The starting design was a 63-residue minibinder modelled against an archaeal HIT domain-containing protein, with one helix lying across the target's helices and one strand paired with the edge of its sheet.

Target sequence: MFYQKILKNFRKKDFCPFCNSNSEFRIIENESAYITLARAPYVKNHLLVIPKRHILSLNNLTGNEKKEIFDLMLSGIKLLEKKYPAVQMQYKEGDLISAGKTIPHAHFHLVPKRKKTKEIKDKRKFLREGELIKKVNEVKNF

Starting sequence: MDDDDDDEDILRARREVLELALALAQYLARNGISFEIEVDFPNPNSRVVEMRVDVRPPGSRRR

The two are predicted to dock like this:
């Protein structure tokens, strides 16, 4: 109930955390999109690639936005590969927005992998802004 | 080794697979189909790219 009420508000641009992100948290950006750290990461250094425009489906991306998002995805993968042997891109759409309890704004996951490690998602922590800034600065200096 | 050529081949393969993945995702989204796409880059020095697609037609239920 509480979380679903918060998610409903995020469908509006004025309340969307991805539309109103603090620029200090943006690791790489171009005209159409930006990369930031996930605040409730699956694993350490889990990145998000986020269109700047408030869209709910990647079907609404323009051709130019897709091109710039591909550029950022490749840059984010390369950044993570400085520290990790593998990277996975994930994207989910459909009834997952309501069931997965995700922010209603199209976004792509870049998840770094260590070959031997499977992290337990039940121990995910929401990063507060002070901790987030520290981790963002670490990733920028990879 | 031919590291310079390998780097260009790796970048091209990654971009091509990401473009195909998003084209598939747009088709699925346009048709109201729920989906999850995972694209793995298992080795920074290899052009191998792995893709998995989990597709749920409209009206089907998750298990």
């Amino acid at each position: 109930m509480f979380y679903q009420k918060i998610l409903k508000n995020f469908r509006k641009k004025d309340f969307c955390p991805f539309c109103n992100s603090n620029s200090e948290f943006r690791i790489i950006e171009n005209e159409s999109a930006y990369i930031t750290l996930a605040r409730a990461p699956y694993v350490k250094n889990h990145l998000l690639v986020i269109p700047k425009r408030h869209i709910l489906s990647l079907n609404n991306l323009t051709g130019n936005e897709k091109k710039e998002i591909f550029d950022l995805m490749l840059s984010g993968i390369k950044l993570l590969e400085k520290k990790y042997p593998a990277v996975q891109m994930q994207y989910k759409e459909g009834d997952l927005i309501s069931a997965g309890k995700t922010i209603p704004h199209a976004h792509f996951h870049l998840v770094p992998k260590r070959k031997k490690t499977k992290e337990i998602k039940d121990k995910r922590k929401f990063l507060r802004e002070g901790e987030l800034i520290k981790k963002v600065n670490e990733v920028k200096n990879f | 080794m031919d590291d310079d050529d390998d780097d260009e081949d790796i970048l091209r393969a990654r971009r091509e697979v990401l473009e195909l993945a998003l084209a598939l995702a747009q088709y699925l989204a346009r048709n109201g189909i729920s989906f999850e796409i995972e694209v793995d880059f298992p080795n920074p020095n290899s052009r191998v790219v792995e893709m998995r697609v989990d597709v749920r037609p409209p009206g089907s239920r998750r298990r």

On the binder helix, Leu11, Leu18 and Leu22 covered a hydrophobic patch formed by target Phe70, Met73 and Leu74, while Arg14 and Arg15 made salt bridges to target Glu81 and Asp71. On the binder strand, Phe35, Ile37, Val39 and Phe41 made backbone hydrogen bonds to target Glu93, Tyr91, Met89 and Val87, respectively.

All structures and effects reported here came from computational prediction, not measurement. Each mutant was compared with the parent sequence, the best design up to that point.

## Mutant 1: S60R

Binder loop residue Ser60 had no stable target contact. In the prediction, S60R looked like neither a better nor a worse binder than the parent sequence. The arginine only grazed target Asp95, probably too lightly to matter, and was not kept.

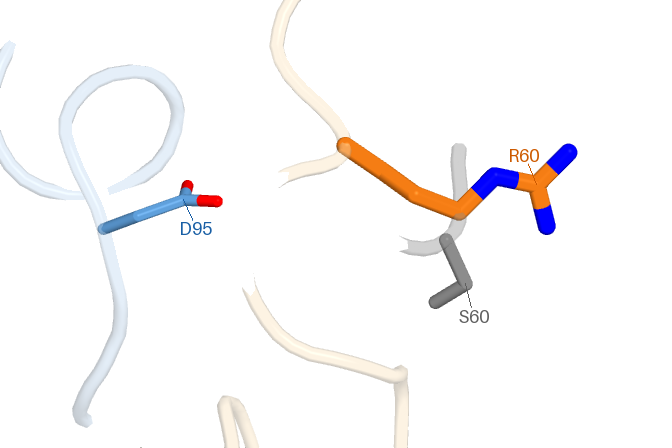
S60R near target Asp95, with the old binder overlaid on the new pose (old side chain gray, new orange, target residues blue). Each close-up shows one of several predicted models, with close polar atoms joined by dashes; the text counts only contacts that most of the models share.

## Mutant 2: P42S

Binder Pro42, just beyond the strand, lightly touched target Pro85 and Ala86. The predicted affinity of P42S trailed that of the parent sequence, and it was dropped. The mutant could not be placed reliably, but proline's rigidity may have helped shape the end of the strand.

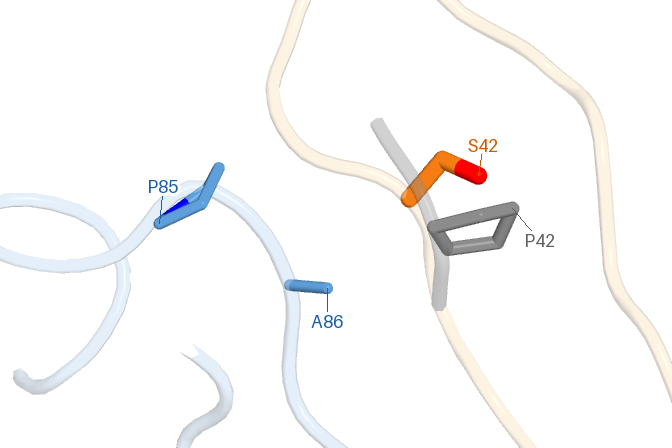
P42S beside target Pro85 and Ala86.

## Mutant 3: R14S

Binder helix residue Arg14 formed a salt bridge with target Glu81. All told, R14S was predicted to bind far more weakly, and arginine stayed. No dependable pose emerged, although a short, neutral serine presumably could not replace the charge pair.

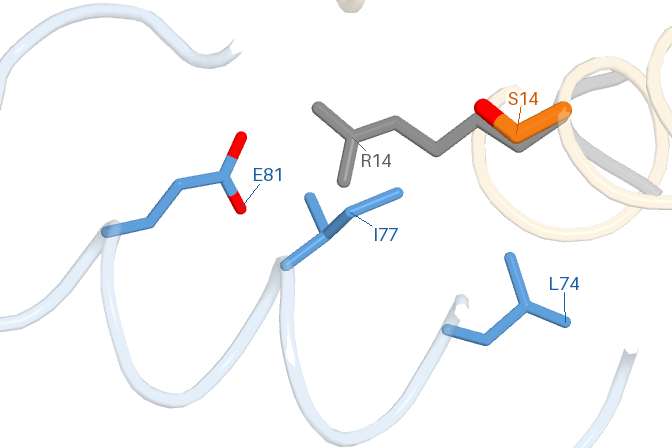
R14S overlaid on the earlier pose, with target Leu74, Ile77 and Glu81.

## Mutant 4: L24T and F41Y

Binder helix residue Leu24 had no lasting contact, whereas Phe41 rested against target Ile77. With L24T and F41Y, computed affinity decreased, and neither was kept. Tyr41 preserved the old contacts, but binder Leu11 lost target Leu74. Either threonine's poor helix propensity or a hydroxyl near nonpolar surface could have been responsible.

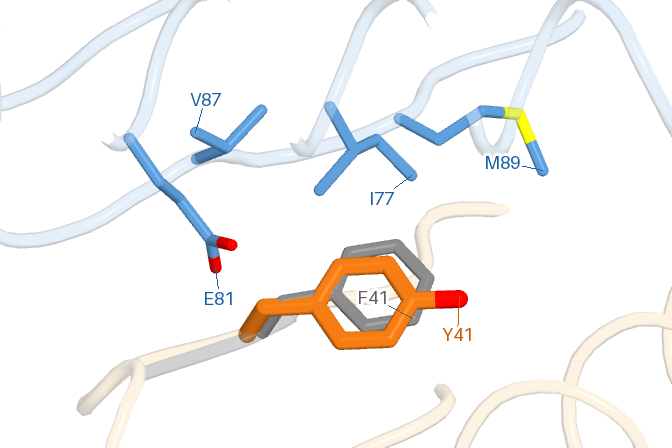
F41Y among target Ile77, Glu81, Val87 and Met89.

## Mutant 5: V39I

Binder strand residue Val39 lay against target Met89 and hydrogen-bonded to its backbone. V39I was expected to bind more strongly and became the parent sequence. Isoleucine made the same contacts, so its extra carbon may simply have filled the space more snugly.

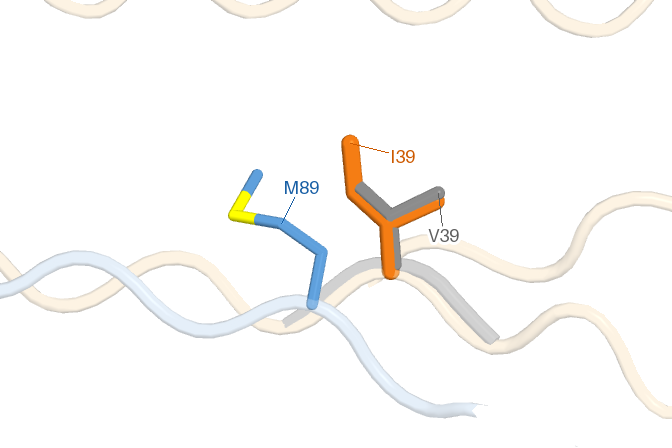
V39I against target Met89.

## Mutant 6: D40T

Binder strand residue Asp40 packed against and hydrogen-bonded to target Gln88. D40T looked like a better binder in the model and was carried forward. Thr40 kept the hydrogen bond; binder Ser34 gained one to target Asp95, and binder Gln26 lost one to target Lys66. An uncharged residue better suited to a strand than aspartate may explain the gain.

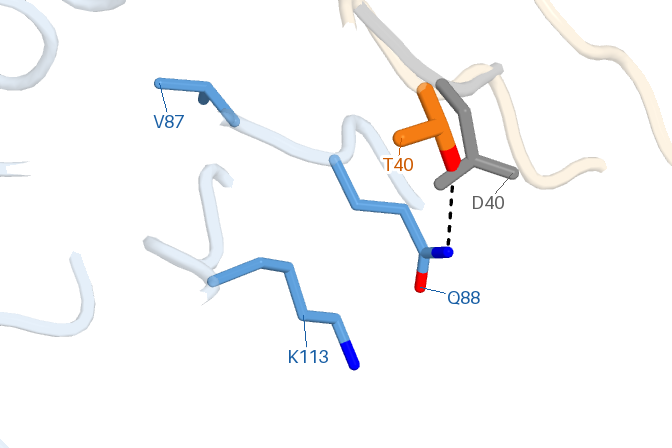
D40T with target Val87, Gln88 and Lys113.

## Mutant 7: A21M and N43G

Binder helix residue Ala21 had no consistent contact, and loop residue Asn43 brushed target Glu81 and Pro85. The predicted affinity conferred by A21M and N43G exceeded that of the parent sequence, and both were adopted. Met21 reached target Met89 and Phe108, Gly43 remained peripheral, and binder Glu19 gained a salt bridge to target Lys66. The added hydrophobic packing was a plausible cause, though neither mutation was tested alone.

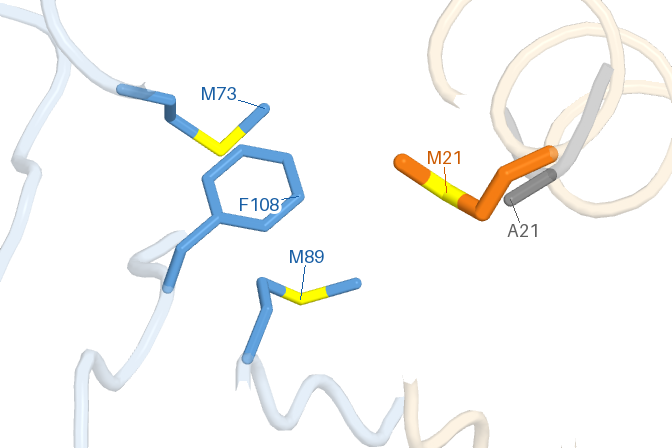
A21M with target Met73, Met89 and Phe108.

## Mutant 8: A29L and I33L

Binder helix residue Ala29 skimmed target Ser57, Asn59 and Glu93, and binder loop residue Ile33 just reached the same glutamate. Overall, the A29L and I33L mutant was predicted to bind no differently and was set aside. Leu29 packed against target Asn59 and Glu93, but binder Leu33 made no stable contact and binder Gln26 stopped packing against target Leu58. Gains and losses may have cancelled.

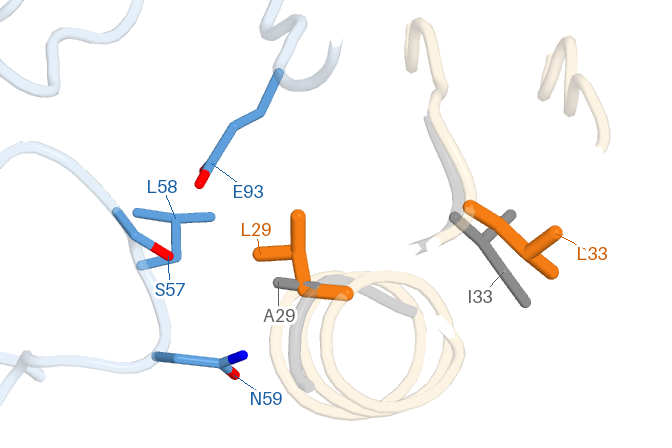
A29L and I33L with target Ser57, Leu58, Asn59 and Glu93.

## Mutant 9: E19D

Binder helix residue Glu19 paired with target Lys66 and leaned on target Phe70. After E19D, computed affinity held, and the parent sequence stood. The shorter aspartate kept the salt bridge but lost the aromatic contact, suggesting that this packing contributed little.

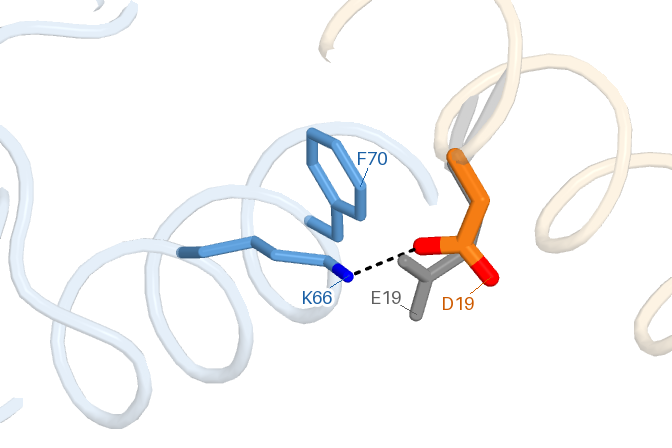
E19D with target Lys66 and Phe70.

## Mutant 10: L18I

Binder helix residue Leu18 sat on target Phe70, Met73 and Leu74. L18I was expected to bind less strongly and was discarded. Isoleucine touched the same residues, while binder Glu19 lost its salt bridge. Branching next to the backbone may have suited this helical site poorly.

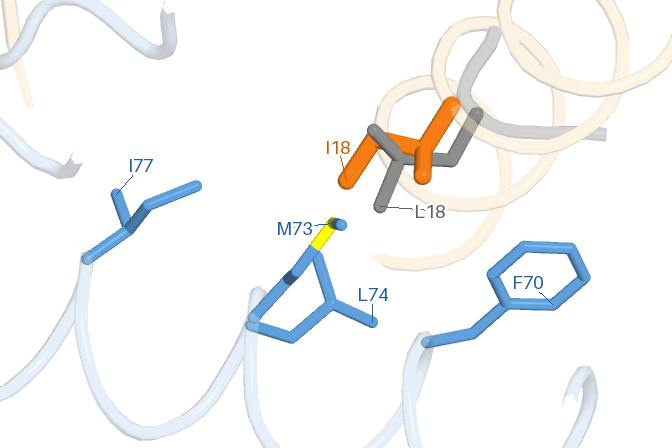
L18I against target Phe70, Met73, Leu74 and Ile77.

## Mutant 11: L18Y

L18Y replaced the same leucine on the hydrophobic patch with an aromatic residue. As modelled, it looked neither better nor worse than the parent sequence, which was retained. Tyr18 packed against target Lys66, Ile69, Phe70 and Met73 and hydrogen-bonded to the lysine's backbone. Binder Arg15 and Glu19 lost their salt bridges, possibly offsetting those gains.

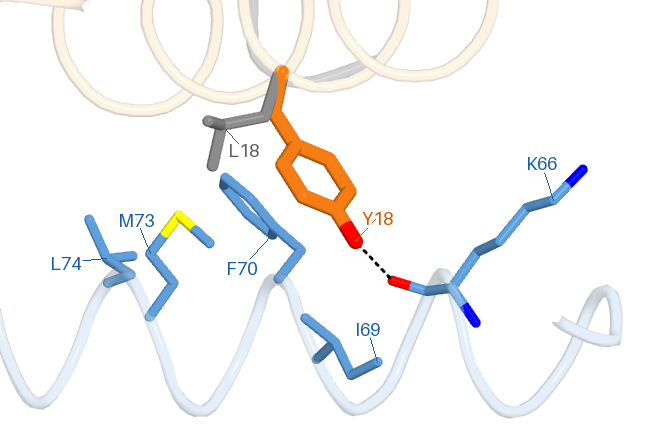
L18Y with target Lys66, Ile69, Phe70, Met73 and Leu74.

## Mutant 12: A29S and S60R

Binder Ala29 lay at the fringe of target Ser57, Asn59 and Glu93, and binder Ser60 had no regular partner. The predicted affinity with A29S and S60R about equalled that of the parent sequence, so neither was kept. Ser29 hydrogen-bonded to all three target residues, while Arg60 stayed free. Such bonds may merely have replaced bonds to water.

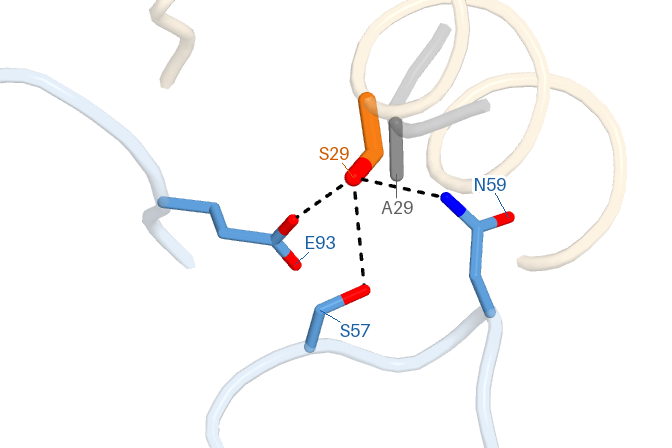
A29S with target Ser57, Asn59 and Glu93.

## Mutant 13: E38T

Binder strand residue Glu38 rested on target Gln88. All told, E38T was computed to bind no differently and was not adopted. Threonine made the same contact, which apparently did not require a charge.

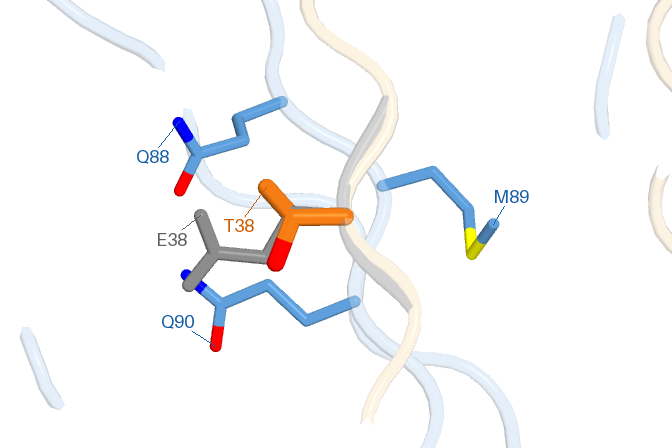
E38T beside target Gln88, Met89 and Gln90.

## Mutant 14: S34I

Binder loop residue Ser34 touched target Gly94 and hydrogen-bonded to the backbone of target Asp95. As a result of S34I, predicted affinity decreased, and serine stayed. Isoleucine kept the glycine contact but had no hydroxyl for the hydrogen bond, a likely reason for the decline. Binder Glu19 also lost its salt bridge.

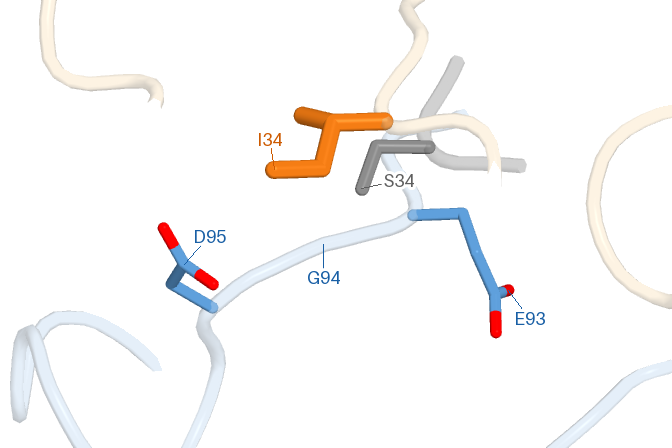
S34I with target Glu93, Gly94 and Asp95.

## Mutant 15: S60R

S60R recurred on the current parent sequence, where binder Ser60 still lacked a stable contact. The mutant was expected to bind about as strongly and was not kept. Arginine found no partner either, consistent with a position outside the interface.

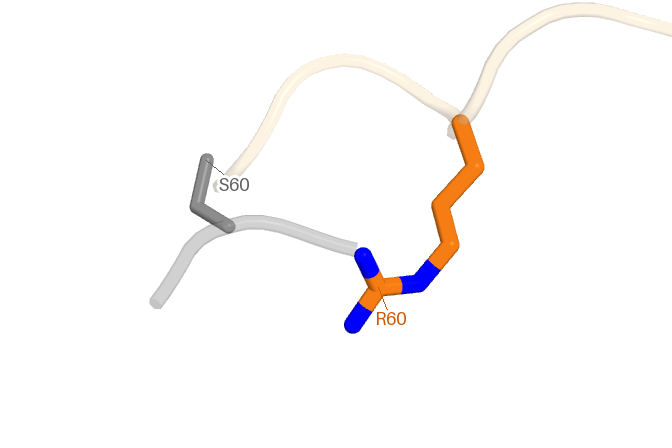
S60R with the old binder overlaid on the new pose and no target residue near enough to draw.

## Mutant 16: T40L

Binder strand residue Thr40 hydrogen-bonded to target Gln88. T40L looked like an equivalent binder in the prediction, and threonine remained. Leucine traded the bond for packing on the same glutamine, suggesting that the earlier gain here owed more to removing aspartate than to threonine's hydroxyl.

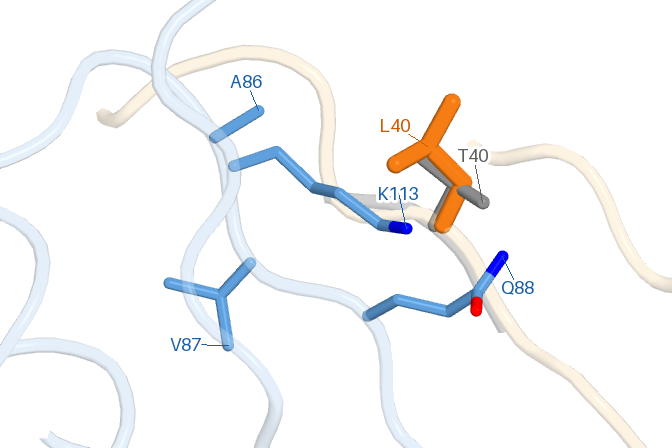
T40L with target Ala86, Val87, Gln88 and Lys113.

## Mutant 17: L18Y and R61N

Binder Leu18 covered target Phe70, Met73 and Leu74, while binder loop residue Arg61 had no persistent contact. The modelled affinity with L18Y and R61N roughly matched that of the parent sequence, which was unchanged. Asn61 stayed unengaged. Tyr18 again reached target Lys66 and Ile69 as the binder's Arg15 and Glu19 salt bridges disappeared, probably the same even trade.

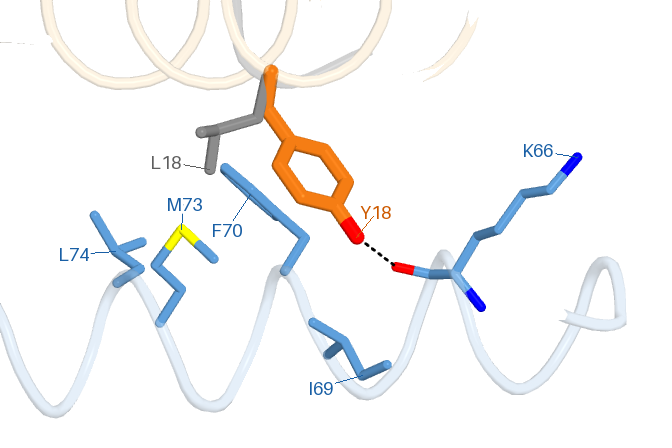
L18Y among target Lys66, Ile69, Phe70, Met73 and Leu74.

## Mutant 18: R62A

Arg62, in the binder's tail, made no lasting target contact. Overall, R62A was predicted to bind no differently and was not carried forward. Alanine made none either, so the charge seemed dispensable.

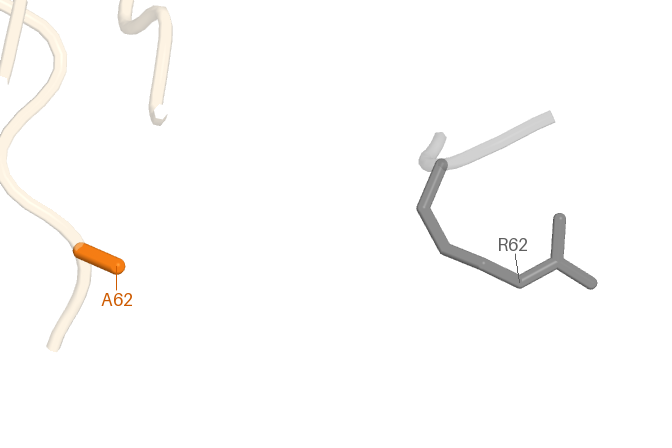
R62A with the old binder overlaid on the new pose and no target residue within drawing range.

## Mutant 19: M21L

Binder helix residue Met21 contacted target Met89 and Phe108. With M21L, computed affinity decreased, and methionine was retained. Leucine still touched target Met89 but no longer Phe108, and binder Glu19 lost its salt bridge. The site appeared to need methionine's longer, unbranched reach.

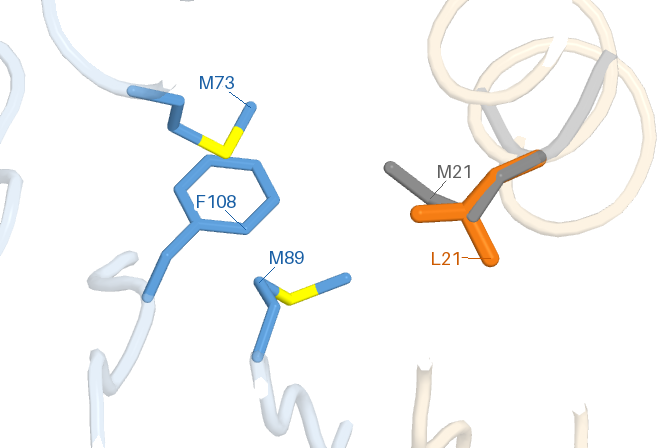
M21L with target Met73, Met89 and Phe108.

## The resulting design and the target's preferences

The best design was mutant 7, carrying A21M, V39I, D40T and N43G. It was predicted to bind far better than the starting design, with a confidently modelled interface.

Final sequence: MDDDDDDEDILRARREVLELMLALAQYLARNGISFEIEITFPGPNSRVVEMRVDVRPPGSRRR

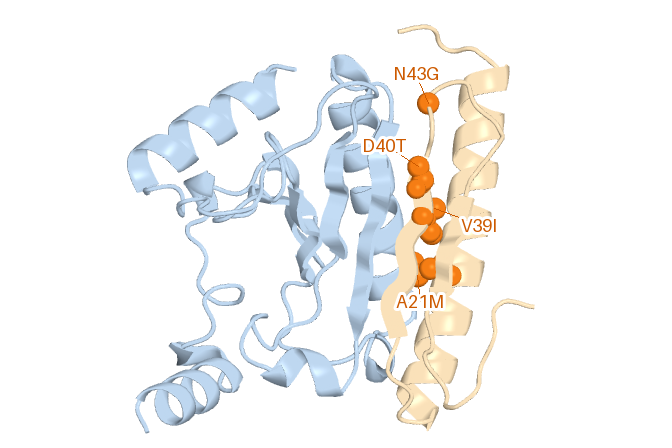
The final complex, with the target pale blue, the binder pale orange and side chains that differ from the start as orange spheres.

The predictions favored a binder that paired a strand with target residues 87 to 93 and covered the adjacent hydrophobic patch with a helix. On the binder strand, they favored isoleucine at 39 against target Met89 and uncharged threonine or leucine over aspartate at 40, with Phe41 retained against target Ile77. On the helix, they favored Arg14 opposite target Glu81, leucine or tyrosine at 18 over target Phe70 and Met73, and a long, flexible methionine at 21 reaching target Phe108.

The predictions argued against replacing binder Arg14 or Pro42 with serine, placing isoleucine at 18 or at the hydrogen-bonding position 34, shortening Met21 to leucine, and combining L24T with F41Y. The mutations tried at binder positions 19, 29, 33 and 38 and in the tail brought no predicted benefit, even where they added contacts.